Scientist: Which surface of the target does this minibinder cover? The target is a CinA C-terminal domain-containing protein from unclassified Gammaproteobacteria.

Target sequence: MNEISQIIKKIKRLSESKKLMISSVESCTGGLISKLLTDFPGSSSFFDSAIVSYSNNSKIRLLNVSPNTLSAFGAVSDRVVIEMAENMIRISSCSIAIAVSGIMGPNSDDTDKPVGLVWICIMSSNGLCYTKSLNLKGSRKENREKTAHEGLTYLYDFLNQL

Starting 84-residue binder: MEKLKIKLGKQLFDILTKEGIEVDEKELEKALKGMLKPGHTLHIPMKGKSLKAEIELKDEDNDKYVAPIEQDDKYATVSLKKKQ

This is the structural model for those sequences.
């Protein structure tokens, strides 16, 4: 059993026991976080929904992320992942939102930000949130997988400390 | 690390209170105790005046940390960074 599967089982157990519902808001991971969260039967007991907002326009249209925030800070920023998480909580039934945005490579996203930069936000429905960044060095595939792994680990850490 | 987070919470509470920002000290300590680690940032939704400050801390092993604090129109933001 791989490490991610163990993390998912722990997330499921903690979310069910604390009666928490989780949603994901993804960009660079393309749905991989939500796929992993739903790998086991019975995931509807703790998983509410996911939105994949891949383009900047979709972040505005689907998640109501501020156009000013996007233009000022770029899609791969703590400001944008906070807004993605805030808006996901408002439109869903989740208690906890995980949001990710990053540059997977091999090419940059036409900003001065490096390939491998990722921002992760874990936000509670009371508005309290935690952010971290990653500086990944792998292939596009490796960076997407590592982002999901780190995001799920961060989500587990949050649930475990409640 | 737990003693460091307690010290950080007390100093952060004092800074925010001195600036007239209403804050629940126990909720602040709970948030800091939870997940704040070096390299991570905590965002606490609260209204207040614009503020920038910095707290210097040491843990039980004498490792040095710095915690930049910012308040804007939505959040009090606390980062934790280990010093070289």
């Amino acid at each position: 059993m791989n490490e991610i599967s163990q993390i998912i089982k722990k997330i499921k157990r903690l979310s069910e026991s604390k009666k928490l519902m989780i949603s994901s808001v993804e960009s660079c991971t393309g749905g991989l976080i939500s796929k992993l969260l739903t790998d086991f039967p019975g995931s509807s007991s703790f998983f509410d929904s996911a939105i994949v907002s891949y383009s900047n326009n979709s972040k505005i249209r689907l998640l109501n992320v501020s156009p000013n925030t996007l233009s000022a800070f770029g899609a791969v920023s703590d400001r944008v992942v906070i807004e993605m998480a805030e808006n996901m909580i408002r439109i869903s039934s989740c208690s906890i939102a995980i949001a990710v945005s990053g540059i997977m490579g091999p090419n940059s996203d036409d900003t001065d930000k490096p390939v491998g930069l990722v921002w992760i936000c874990i936000m509670s429905s009371n508005g309290l949130c935690y952010t971290k960044s990653l500086n990944l060095k792998g292939s596009r595939k490796e960076n997407r997988e590592k982002t999901a792994h780190e995001g799920l680990t961060y989500l587990y850490d949050f649930l475990n400390q409640l | 690390m737990e003693k460091l987070k307690i010290k950080l919470g007390k100093q952060l509470f004092d800074i925010l209170t001195k600036e007239g920002i209403e804050v629940d000290e126990k909720e602040l300590e709970k948030a800091l105790k939870g997940m704040l680690k070096p390299g991570h940032t905590l965002h606490i939704p609260m209204k207040g005046k614009s503020l920038k400050a910095e707290i210097e801390l040491k843990d039980e092993d004498n490792d040095k940390y710095v915690a930049p604090i910012e308040q804007d129109d939505k959040y009090a933001t606390v980062s934790l960074k280990k010093k070289q």

Colleague: It covers the target's strand from G127 to K132 and the neighboring helices, pairing its own first strand with target C129 and T131. All structures and outcomes here are computed predictions, unchecked by experiment.

Scientist: Binder H40 touches target K132 and Y154, while H43 touches I82 and hydrogen-bonds to C129 and T131. Is H40P+H43R tolerated without losing predicted affinity?

Colleague: No, predicted affinity drops, and no reliable pose emerges. Proline may distort the approach to the strand, or arginine may fit poorly.

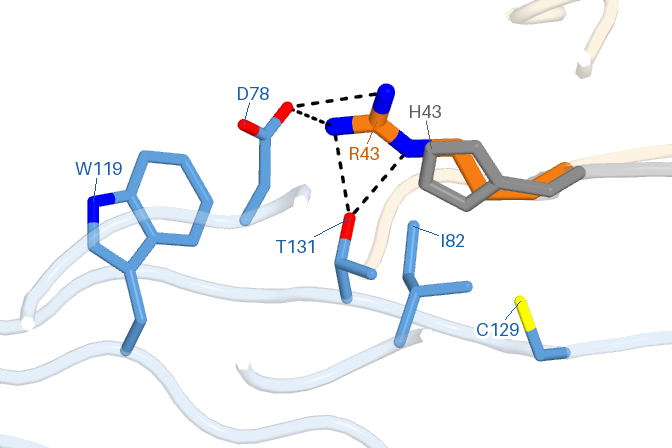
H43R near target I82, C129 and T131, with the old side chain gray, the new one orange and target residues blue. Dashes in these pictures mark polar contacts in a single prediction; only those that persist from model to model count as bonds in the text.

Scientist: Is H43Q alone, replacing that same histidine, expected to bind worse than the starting design?

Colleague: Yes, far worse, with no dependable placement. Glutamine can hydrogen-bond too, so the histidine ring's shape probably matters.

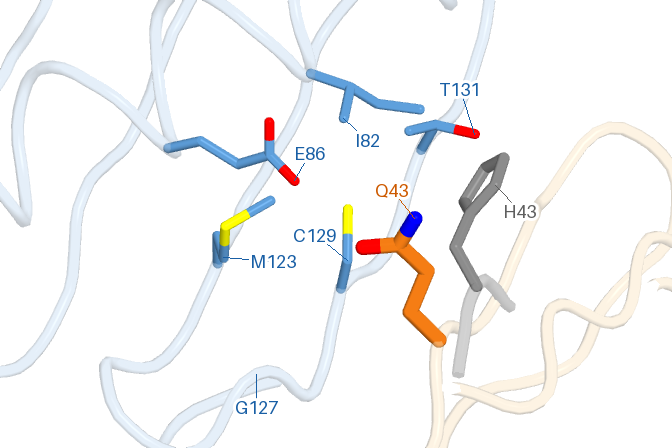
H43Q near target I82, C129 and T131.

Scientist: Binder M35 nestles against target Y130, Y154, D157 and F158. Would M35D disrupt modelled binding?

Colleague: Yes, severely, leaving the pose uncertain. A negative charge likely suits neither the aromatic pocket nor target D157.

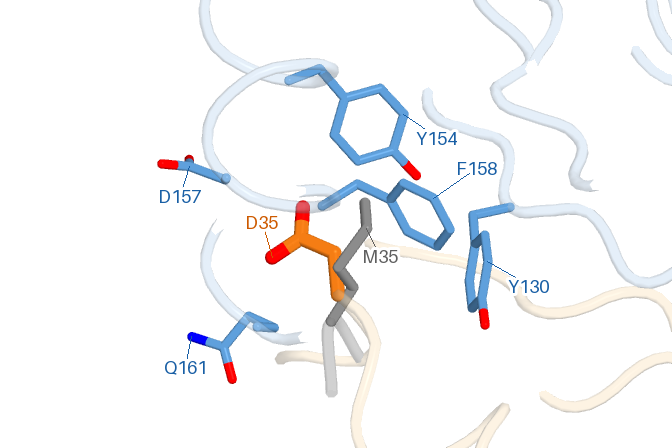
M35D among target Y130, Y154, D157 and F158.

Scientist: Could H40E+H43K, replacing the histidines against target Y154 and I82, give a tighter predicted hold?

Colleague: No, a looser one, without a convincing pose. Losing the ring at binder position 43 may again contribute, but the mutations aren't separated.

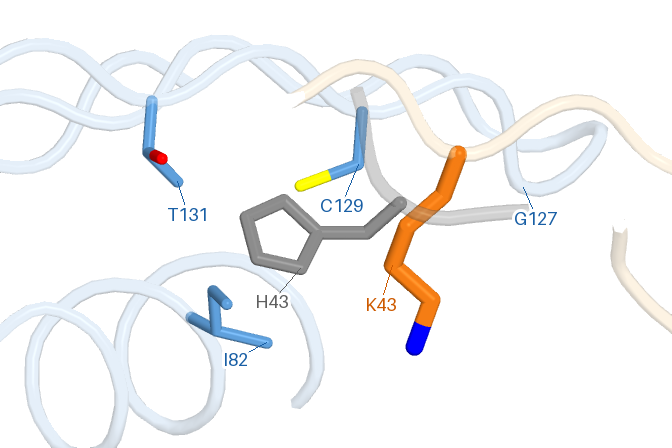
H43K near target I82, C129 and T131.

Scientist: Binder Y75 rests on target I82 and hydrogen-bonds to E86. Is Y75E better, worse or equivalent?

Colleague: A worse binder, by prediction, and its placement is unresolved. Glutamate removes the ring and probably repels target E86.

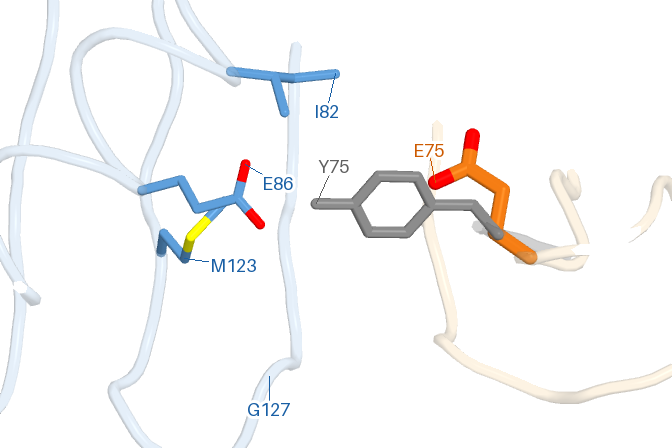
Y75E near target I82 and E86.

Scientist: Binder H40 lies against target K132 and Y154, while P68 has no lasting target contact. Is H40V+P68I predicted to bind better?

Colleague: Yes, better, and it becomes the current lead. V40 packs against target Y130 and Y154, while I68 stays off the interface. Valine may suit those rings, and isoleucine may steady the binder's third strand; either could explain the gain.

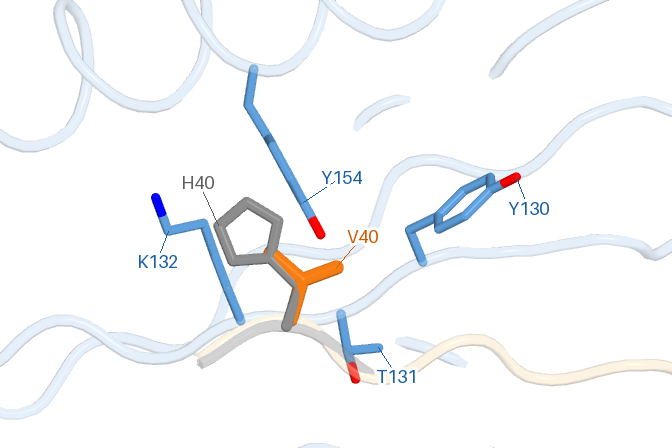
H40V beside target Y130, K132 and Y154.

Scientist: In this lead, binder M35 fills its pocket and makes a backbone hydrogen bond to target Q161; K37 has no consistent partner. Is M35A+K37M tolerated?

Colleague: No, predicted affinity falls. A35 retains only target Y130 and F158, and M37 grazes D157 and Q161. Binder L42 also loses target L128, and Y75 its hydrogen bond to E86. Alanine probably underfills the pocket, though both mutations may contribute.

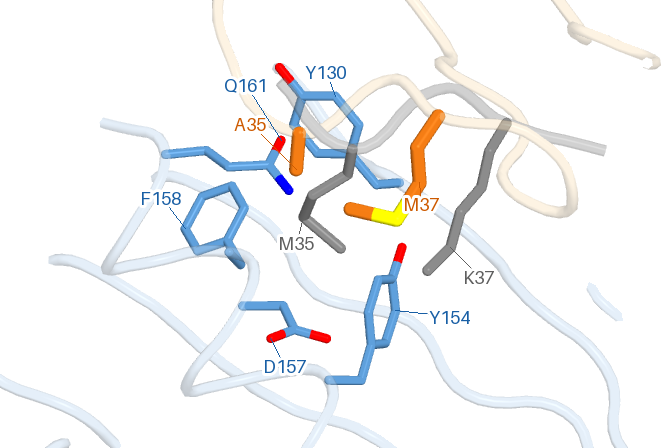
M35A+K37M near target Y130, D157, F158 and Q161.

Scientist: Binder A31, in the second helix, touches target L128 and hydrogen-bonds through its backbone to Y130. Is A31S worse than the current lead?

Colleague: No, it's predicted equivalent, and isn't kept. Serine preserves both contacts, and binder H43 gains packing against target Y130. Either small side chain apparently fits.

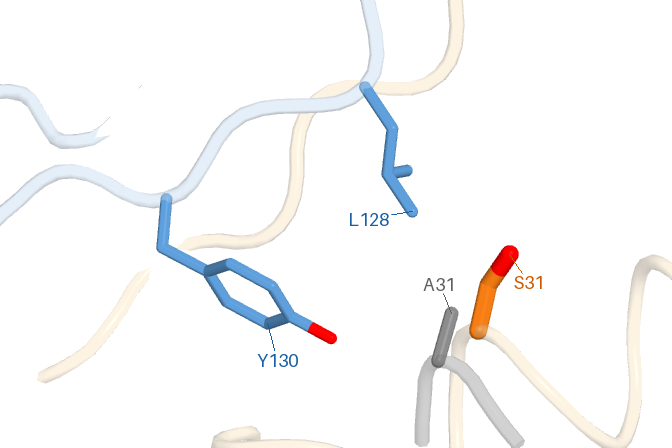
A31S beside target L128 and Y130.

Scientist: Binder T41 pairs backbones with target T131, and Y75 meets I82 and E86. Would T41L+Y75H disrupt predicted binding?

Colleague: Yes, it weakens. L41 keeps the pairing and reaches target W119, but H75 only brushes I82 and E86. Losing tyrosine's reach may outweigh the added packing.

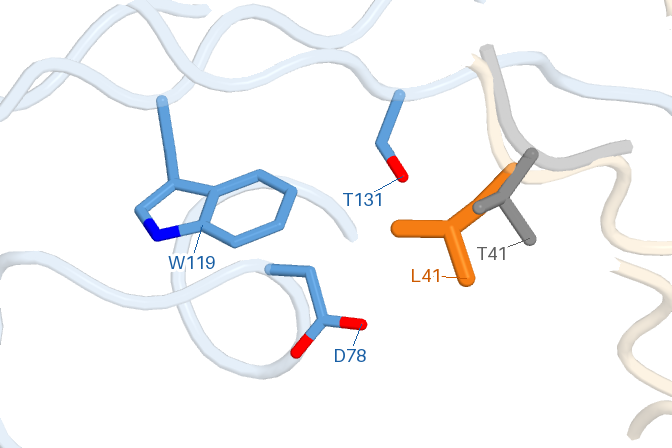
T41L near target W119 and T131.

Scientist: Binder D72, in the third strand, makes no regular target contact. Could D72V tighten the modelled hold?

Colleague: Yes, it's tighter, making this mutant the current lead. V72 leans on target R79, and binder H43 picks up target Y130. Valine's preference for strands may help alongside the packing.

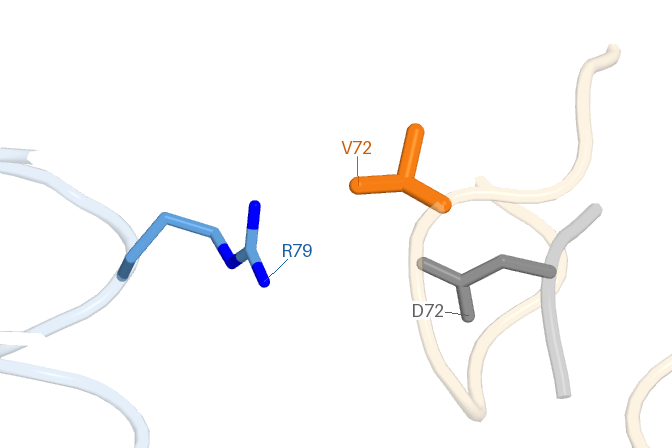
D72V beside target R79, with the old binder overlaid on the new pose.

Scientist: Binder K30 skims target Y130 and Q161, and I44 sits on L128. How does K30S+I44V compare?

Colleague: It's predicted to bind worse. S30 grazes only target Q161, and V44 still meets L128, but binder G34 and M35 lose their backbone hydrogen bonds to Q161. Either shortening might shift that loop.

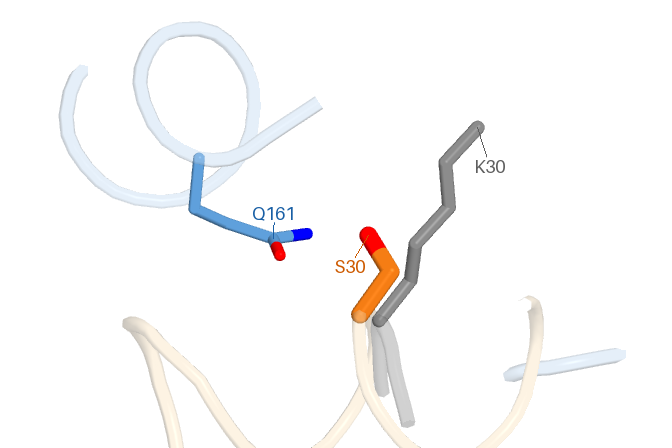
K30S near target Q161.

Scientist: Binder E27 lightly contacts target N126, and K74 forms a salt bridge with E86. Is E27Q+K74R predicted to be the better binder?

Colleague: No, comparable, so the current lead stays. Both contacts persist, with arginine presumably supplying the same useful charge as lysine.

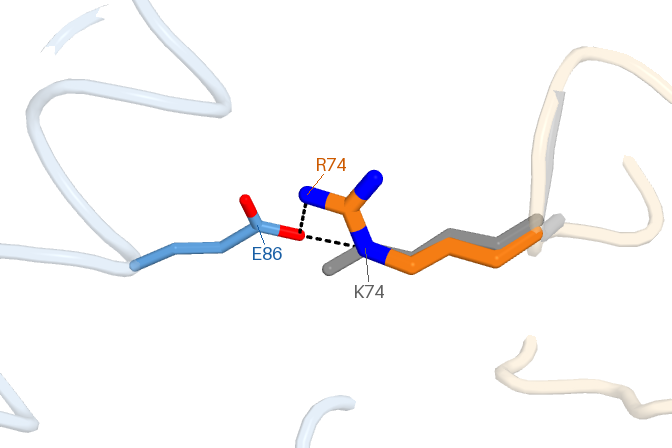
K74R beside target E86.

Scientist: Neither binder M46, in a loop, nor A76, in the fourth strand, consistently touches the target. Is M46L+A76I tolerated?

Colleague: Yes, and predicted affinity even improves, so this becomes the current lead. Neither new residue engages the target, and binder V72 loses its packing on target R79. The contacts don't explain the gain; better packing within the binder is one possibility.

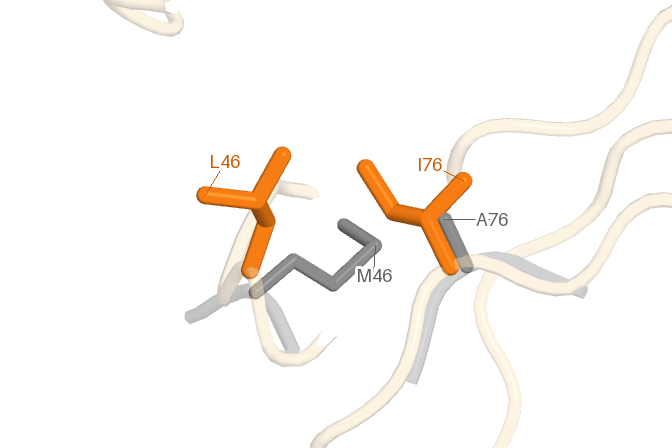
M46L+A76I, with no target residue close enough to draw.

Scientist: Binder I44 rests on target L128, and V72 now just brushes R79. Is I44T+V72L expected to bind worse?

Colleague: Yes, far worse. L72 packs against target R79, but T44 scarcely reaches L128. A smaller, polar residue against that leucine is a plausible cause, though it isn't isolated.

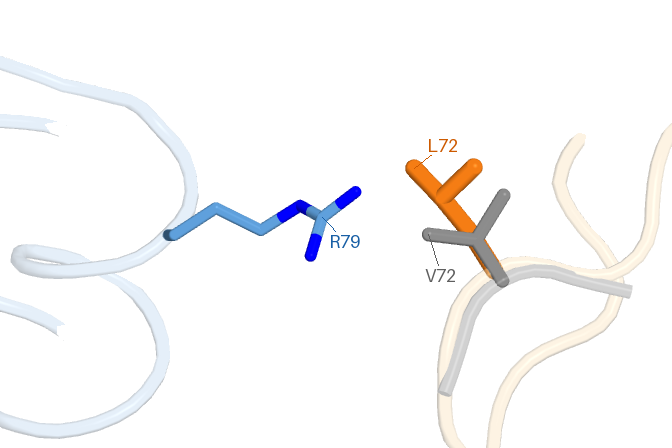
V72L beside target R79.

Scientist: Binder G34, in a loop, grazes target Q161. Would G34E disrupt computed binding?

Colleague: Yes, severely. Yet E34 hydrogen-bonds to target Y130 and touches L162, while binder K37 gains a salt bridge to target D157. Those contacts don't account for the loss; perhaps the loop needs glycine's backbone freedom.

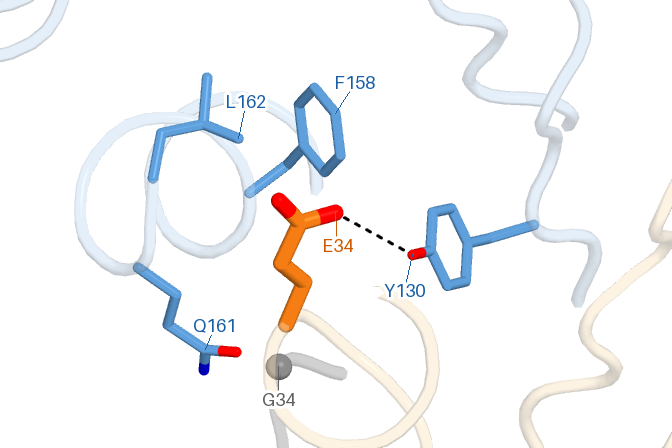
G34E near target Y130, Q161 and L162.

Scientist: Binder M35 occupies the aromatic pocket, and P45 covers target G127 and L128. Could M35L+P45A give a tighter predicted hold?

Colleague: No, a much looser one, with no trustworthy pose. Branched leucine may fit the pocket poorly, or alanine may sacrifice proline's rigidity.

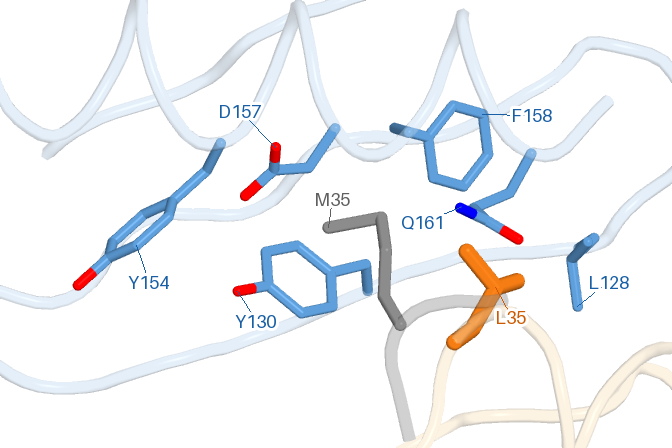
M35L among target Y130, Y154, D157 and F158.

Scientist: And P45W alone, at that contact with target G127 and L128: better, worse or equivalent?

Colleague: Far worse in the prediction, which settles on no clear arrangement. As with alanine, losing proline's shape may matter, and tryptophan could also crowd the site.

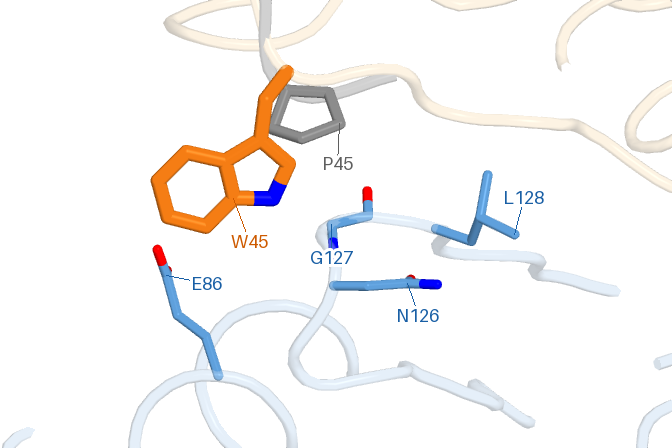
P45W near target N126, G127 and L128.

Scientist: Which design comes out best overall?

Colleague: The one carrying H40V+M46L+P68I+D72V+A76I. It is predicted to bind far better than the start, with a confidently modelled interface.

Final sequence: MEKLKIKLGKQLFDILTKEGIEVDEKELEKALKGMLKPGVTLHIPLKGKSLKAEIELKDEDNDKYVAIIEQVDKYITVSLKKKQ

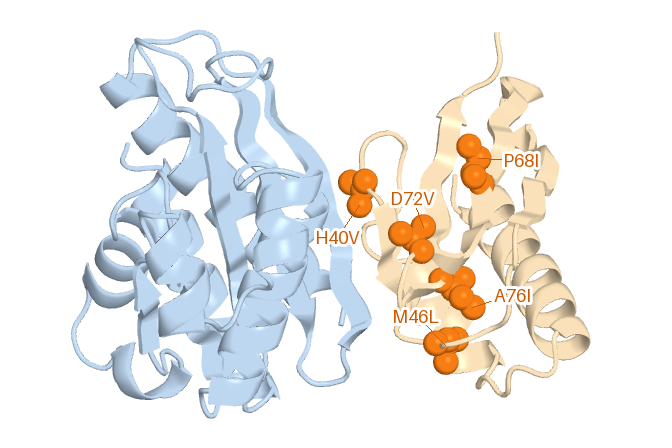
The final complex, with the target pale blue, the binder pale orange and side chains that differ from the start as orange spheres.

Scientist: So what does this target want from a binder?

Colleague: The predictions favor a paired strand flanked by nonpolar packing. Binder T41 and H43 pair backbones with target T131 and C129, with the histidine ring against I82. The target's aromatic patch of Y130, Y154 and F158 favors methionine at binder position 35 and accommodates valine at 40. Around target L128, the favored binder residues are a small one at 31, hydrophobic L42 and I44, and proline at 45. Target E86 is best met by tyrosine at binder position 75, beside lysine or arginine at 74.

Valine and isoleucine in the binder's third and fourth strands also accompany predicted gains, even with little target contact. The predictions argue against acidic residues at binder positions 34, 35 and 75, against replacing H43 or P45, and, less certainly, against shrinking I44. Added contacts alone don't ensure better predicted binding.